The starting design is a nanobody modelled against a carrier domain-containing protein from Eubacteriales. All structures and binding effects here are model predictions, and experiments might show something different.

Target: MTLQEKIQFIEDVMEVDEGTLTTDTILEDVEEWDSLSILVLTMEMKKRYNIIITTDMIKALKTVDDICQYIPD

Starting design: QVQLVESGGGLVQAGGSLRLSCAASGYGGSPLYGGWFRQAPGKEREGVAAMRVRSGYRLYADSVKGRFTISRDKGKNTVYLQMDSLKPEDTATYYCAARFRDEDGGIHLHWGQGTQVTVSS

Backbone model:
Amino acid sequence: MTLQEKIQFIEDVMEVDEGTLTTDTILEDVEEWDSLSILVLTMEMKKRYNIIITTDMIKALKTVDDICQYIPD
Amino acid sequence: QVQLVESGGGLVQAGGSLRLSCAASGYGGSPLYGGWFRQAPGKEREGVAAMRVRSGYRLYADSVKGRFTISRDKGKNTVYLQMDSLKPEDTATYYCAARFRDEDGGIHLHWGQGTQVTVSS
Repeated sequence: MTLQEKIQFIEDVMEVDEGTLTTDTILEDVEEWDSLSILVLTMEMKKRYNIIITTDMIKALKTVDDICQYIPD
Repeated sequence: QVQLVESGGGLVQAGGSLRLSCAASGYGGSPLYGGWFRQAPGKEREGVAAMRVRSGYRLYADSVKGRFTISRDKGKNTVYLQMDSLKPEDTATYYCAARFRDEDGGIHLHWGQGTQVTVSS
């Protein structure tokens, strides 16, 4: 996946419009970054990529780029 | 102000079924969409199911897939969790959460107070 495709996946997880996020976006500044988005992210990462996102991994996420690092190319 | 109220919890024997409801009350015509979470004593709260707003697609934790079904009322004020083939491991307080646009124009996640589900063997 390209970087832009990874960003679009994250936009879909959070249910925000395309073009809303950049790699530098701070997650805590995004109103839609909440427990529901986290639930969707963890389920989609497992379903699509067989990647388990733990609670400790979630706590370490600060930016959109941090999520992108987990998504396979 | 929006309030979410869960109901339908109770005591049930293993293999049984329960249907949880999450009703939105208060001001707002915004569609209710959200998810269900649960927390057992001494454990962290975990996500159980979510319904995607734009597509209506449903997501489930692996531990409940095939047994639980999230749905909503077409009147858009109630979300349900149908729980079939219940196991003692499903014992927890179940919470609904839903995203709304509040009076301040912001989008915020709202939580219910929880309903207890106890599954005996």

Numbering runs sequentially along each chain, not by an antibody scheme. The binder's CDR2 lies against target residues D12, E15, V40, M43 and E44, its CDR3 covers the stretch from E32 to S37, and its framework residues F37 and W111 rest on the target's S35. Each mutant is compared with the template, the best design so far. Replaced residues are always the binder's, and their contact partners are the target's.

The first mutant is G35S+R52Y+L59D. G35 grazes L36, R52 forms salt bridges with D12, E15 and E44, and L59 lies against V40, M43 and E44. According to the prediction, it binds far worse than the template. No reliable pose emerges. Removing a positive charge and adding a negative one probably suits this acidic surface poorly.

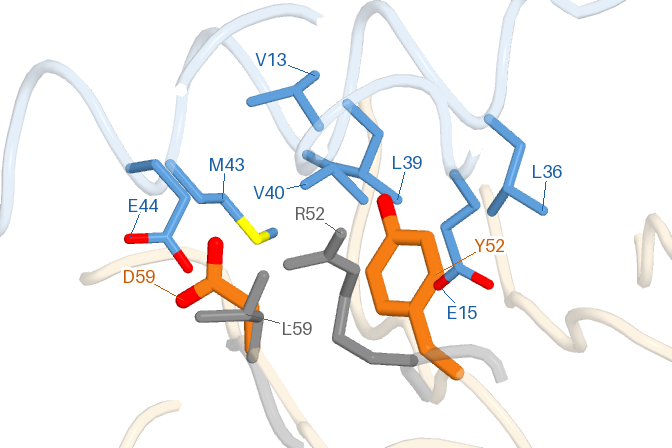
R52Y and L59D laid onto the template's pose near target E15, V40 and E44, with old side chains gray, new ones orange and target residues blue. These views use one predicted model apiece and draw its polar contacts as dashes; the text goes by what most predictions agree on, which may be fewer bonds.

In G34A+Y57V+L59F, the original G34 skims L36, Y57 hydrogen-bonds to K47, and L59 covers V40, M43 and E44. If these replacements are introduced, binding is expected to improve, and this mutant becomes the template. F59 rests on V40 and E44, V57 has no lasting contact, and the binder's Y33 gains contacts with V13, E15 and L36. The phenyl ring may cover the helix better, though its contribution is not isolated.

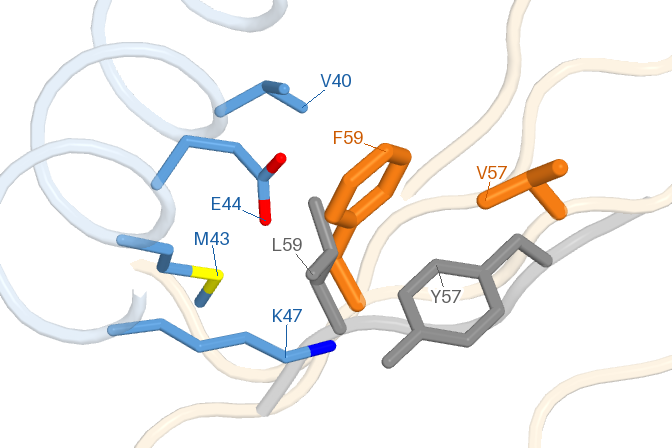
L59F and Y57V with target V40, M43, E44 and K47.

Next is G29F+R99K+I107V. G29 makes no steady contact, and I107 lies along E31 and E32. R99 pairs with D34 and hydrogen-bonds to S37 and the backbones of M14 and E32. Once the replacements are made, the modelled binder holds far more loosely. K99 keeps those polar bonds, but V107 loses its packing and a backbone hydrogen bond to E31, which may explain part of the drop.

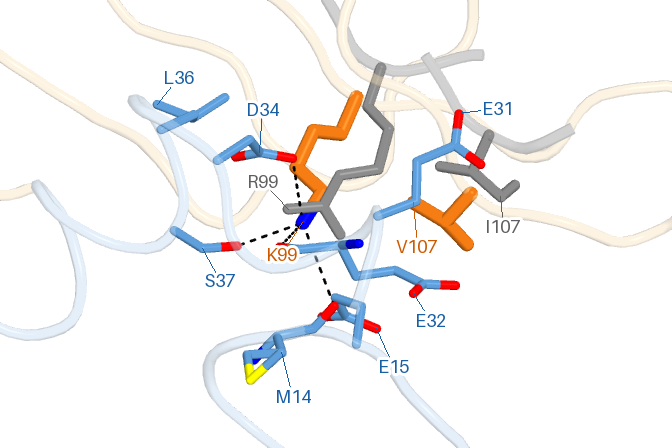
R99K and I107V with target M14, E31, E32 and D34.

A97G+I107G+L109I alters A97, at the edge of L36, I107, against E31 and E32, and L109, over D34, S35 and L36. The prediction puts it far below the template. G107 hardly reaches the glutamates, I109 misses S35, and the binder's D102 comes close to the like-charged E31. Lost packing and repulsion are both plausible causes.

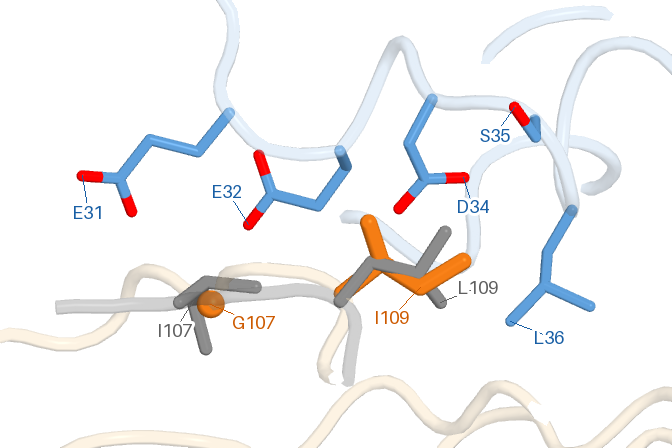
L109I and I107G with target E31, E32, D34, S35 and L36.

In Y33V+R52K+L109Q, Y33 starts out touching V13, E15, L36 and V40, R52 engages D12 and E15, and L109 spans D34 to L36. With these introduced, predicted binding improves, making this the new template. V33 still meets E15 and L36, and K52 forms salt bridges with D12 and E15. Q109 keeps leucine's packing while hydrogen-bonding to the backbones of S35 and L36. Its amide may help by satisfying exposed backbone at the start of a helix.

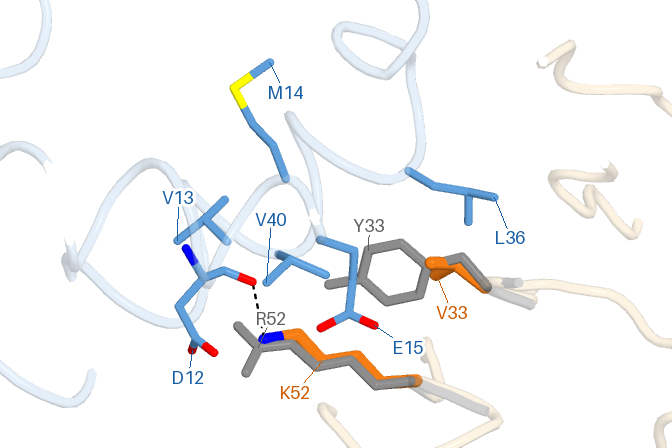
R52K and Y33V with target D12, V13, E15 and L36.

R54K+A98P+R99L changes R54, which has no stable partner, A98, which brushes L36, and R99, with its polar network around D34. Once these are in place, computed binding is far weaker, and no pose is trustworthy. Leucine cannot supply arginine's hydrogen bonds, and proline may distort the base of CDR3.

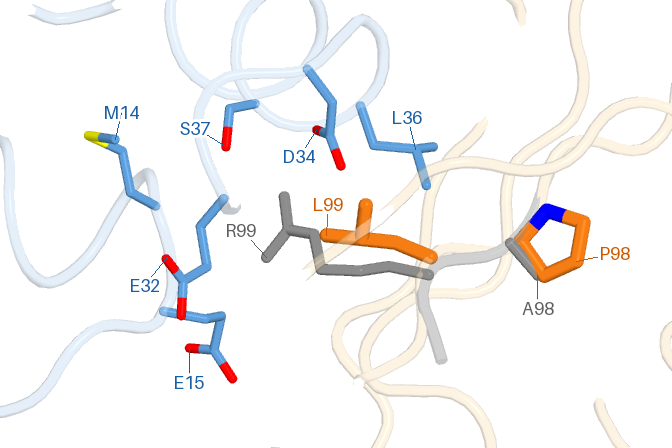
R99L and A98P laid onto the template's pose near target M14, E32, D34 and L36.

K52T+A97R+R99I replaces K52, paired with D12 and E15, A97, now against L36, and R99, paired with D34. According to the prediction, it binds far worse. Its placement is uncertain, but both existing positive charges are removed, and the new arginine probably fits poorly beside a leucine.

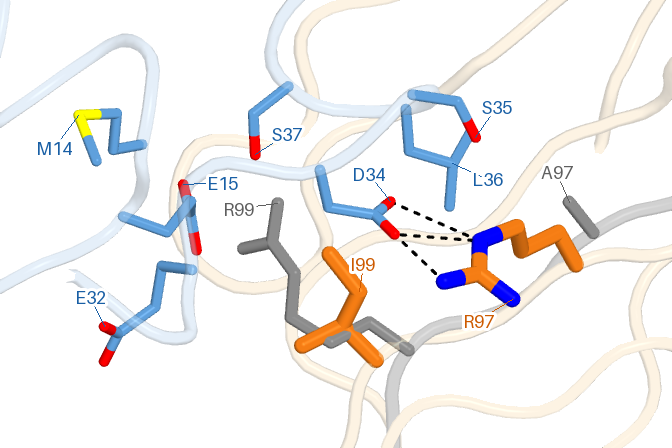
R99I and A97R with target E32, D34, L36 and S37.

In A34Y+F59I+A97L, the outgoing alanines sit by L36, and F59 covers V40, M43 and E44. If these replacements are made, binding is expected to weaken greatly. I59 no longer reaches E44, while the binder's A50 and W111 lose their contacts with L39 and S35. The extra bulk near L36 may push the surfaces apart.

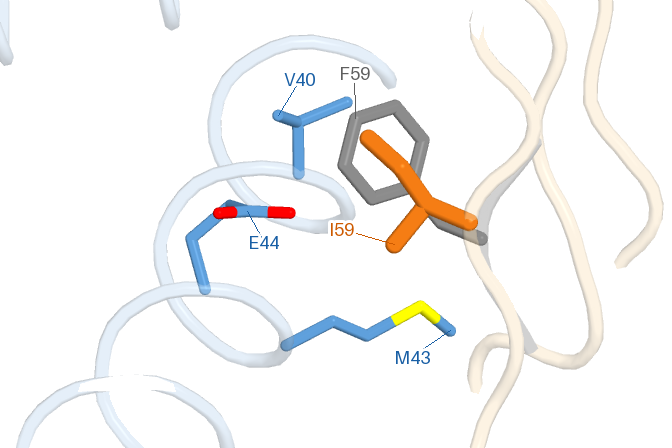
F59I with target V40, M43 and E44.

V33T+K52V+A98M involves V33, against E15 and L36, K52, bridging D12 and E15, and A98, just within reach of L36. Once it is built, the model shows a far looser hold. T33 hydrogen-bonds to E15 and the binder's R99 gains a salt bridge there, but V52 leaves D12 unpaired. The new bonds apparently cannot make up for the lysine.

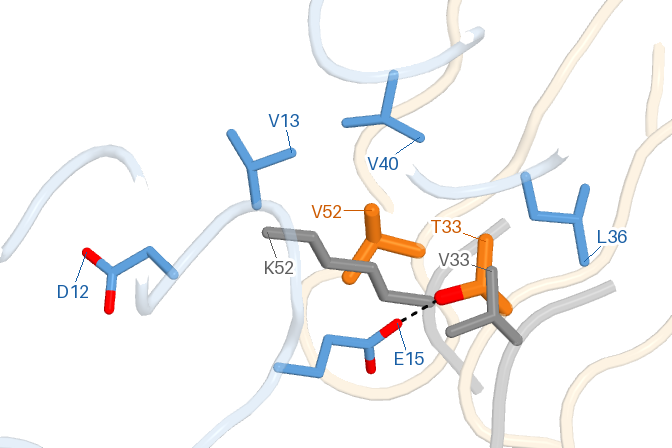
K52V and V33T with target D12, E15 and L36.

R54K+F59S+R99S changes the unengaged R54, F59 on the helix from V40 to E44, and R99 beside D34. Predicted binding is far worse than the template's. S59 hydrogen-bonds to E44 but leaves V40, and S99 keeps only a hydrogen bond to D34. Serine seems too short for either role.

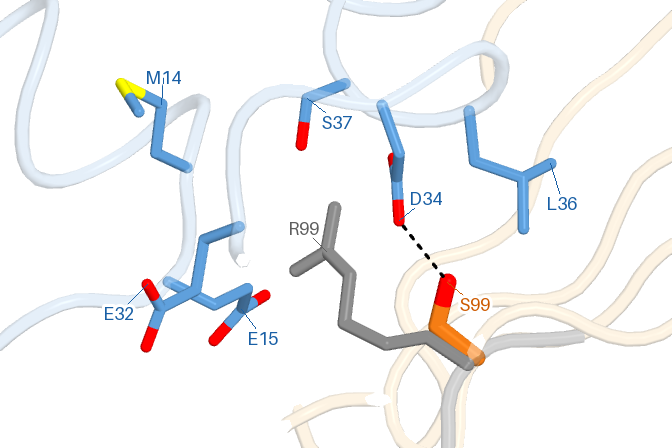
R99S with target M14, E32, D34 and S37.

In V33I+R99Y+Q109T, V33 contacts E15 and L36, R99 pairs with D34, and Q109 bonds to the backbones of S35 and L36. Introducing these is predicted to weaken binding sharply, leaving no dependable pose. Tyrosine lacks the charge, and threonine probably lacks glutamine's reach.

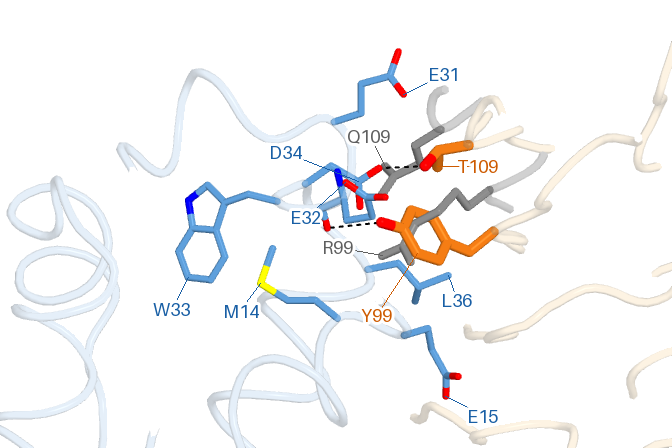
R99Y and Q109T with target E32, D34 and L36.

A34V+A97M+Q109D replaces the alanines beside L36 and the glutamine lying over D34 to L36. Once they are exchanged, the binder is expected to hold far more loosely. The model cannot place it with confidence. Crowding at L36 and an aspartate facing the target's D34 are both possible reasons.

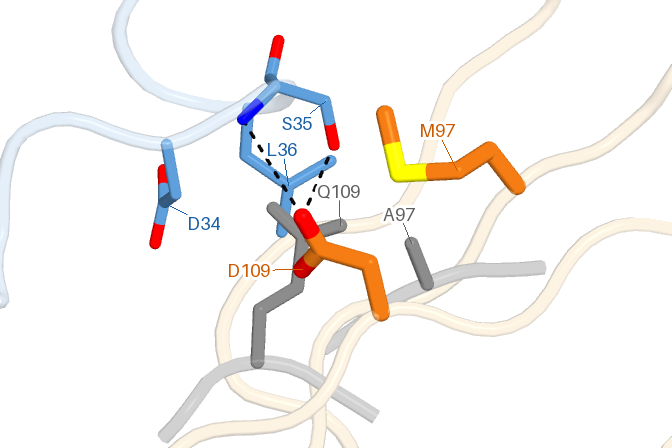
Q109D and A97M with target D34, S35 and L36.

A34M+R99L+I107P alters A34 near L36, R99 at D34, and I107 along E31 and E32. According to the prediction, it binds far worse, again without a settled pose. Losing arginine's network is a likely cause, although the other replacements may contribute.

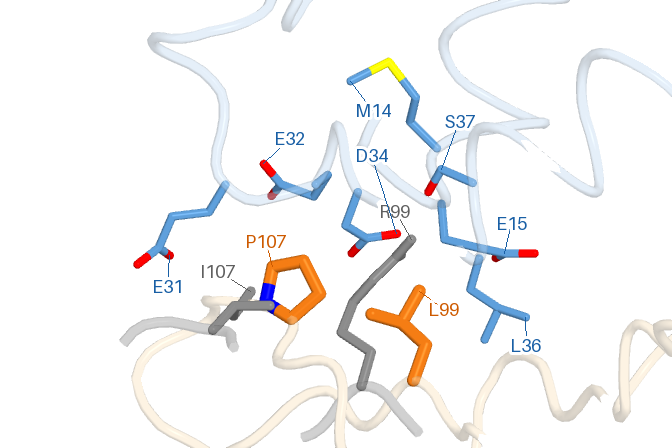
R99L and I107P with target E31, E32 and D34.

In V33L+R54G+A97L, V33 touches E15 and L36, R54 has no steady partner, and A97 meets L36. If these are introduced, modelled binding weakens. L33 trades E15 for V40, and L97 still touches L36, but the binder's F37 no longer does. The larger side chains may displace it.

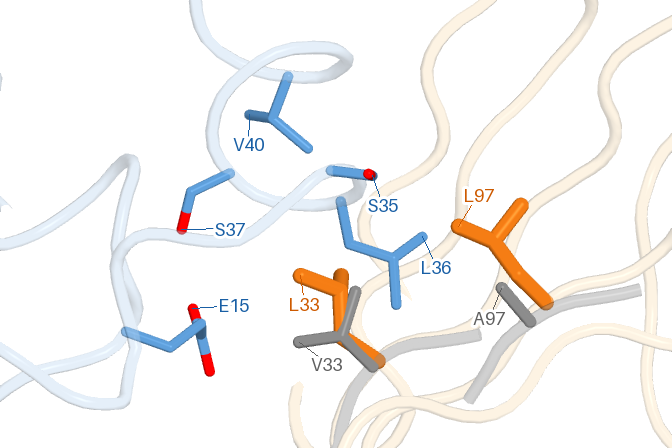
V33L and A97L with target E15, L36 and V40.

F59R+G106P+I107P changes F59, over V40, M43 and E44, G106, which grazes E31, and I107, against E31 and E32. Once these are in place, predicted binding is looser. The prolines share the glutamates between them, and R59 forms a salt bridge with E44 but leaves V40. The new charge pair may not repay the lost hydrophobic cover.

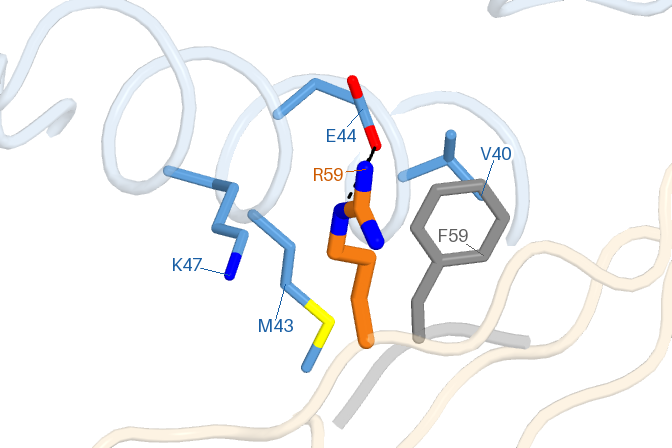
F59R with target V40, M43, E44 and K47.

In L32R+G35Y+F59Y, L32 and G35 lightly touch E15 and L36 respectively, and F59 covers V40 to E44. The mutant is predicted to bind far worse, with no credible pose. Since the earlier mutant with serine at binder position 35 also lost its pose, there may be little room for a side chain there.

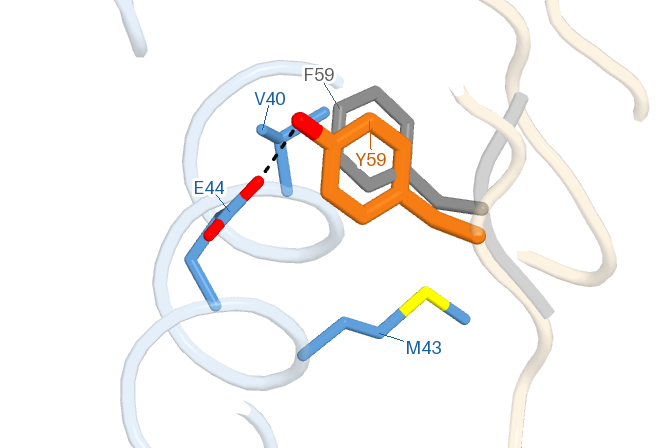
F59Y with target V40, M43 and E44.

L32F+F59W+R99K replaces L32 at the fringe of E15, F59 on the helix, and R99 at D34. If these are introduced, computed binding falls steeply. W59 keeps the packing and adds a hydrogen bond to E44, and K99 keeps the polar bonds, though the binder's I107 loses E31 and E32. The contacts explain this only partly. Both lysine mutants lose packing against E32 from position 99, so arginine's broad, flat tip may matter.

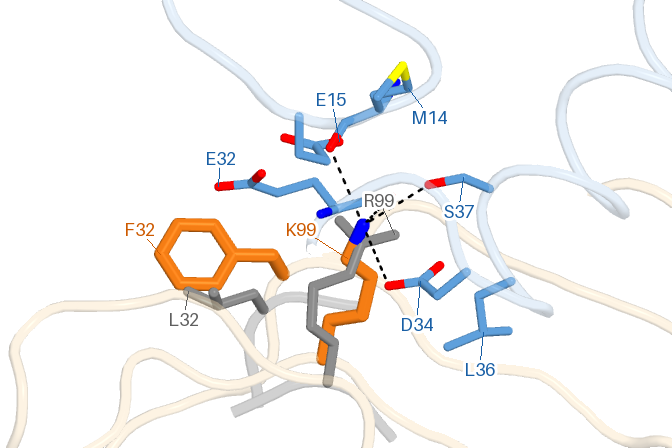
R99K and L32F with target M14, E15, E32 and D34.

The best design carries Y33V+G34A+R52K+Y57V+L59F+L109Q. It has a confidently modelled interface and is predicted to bind far better than the starting design.

Final design: QVQLVESGGGLVQAGGSLRLSCAASGYGGSPLVAGWFRQAPGKEREGVAAMKVRSGVRFYADSVKGRFTISRDKGKNTVYLQMDSLKPEDTATYYCAARFRDEDGGIHQHWGQGTQVTVSS

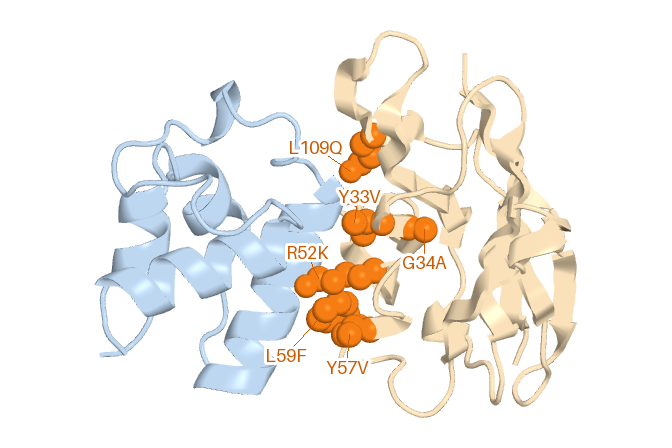
The final complex, with the target pale blue, the binder pale orange and the side chains that differ from the start as orange spheres.

Because replacements always come in groups, the lessons for single positions are inferences. The predictions favor positive charges facing the target's acids: lysine at binder position 52 for D12 and E15, and arginine at 99 for D34 and the nearby backbone. Every mutant that replaces R99, even with lysine, is predicted to bind far worse.

They also favor phenylalanine at binder position 59 over the target's V40, M43 and E44, glutamine at 109 for the backbone of S35 and L36, and isoleucine at 107 along E31 and E32. Around the target's L36, compact binder residues fare best: V33, A34, G35 and A97, beside the framework's F37. The changes to avoid are added bulk around L36, aspartate facing the target's acids, and uncharged residues at 52 or 99.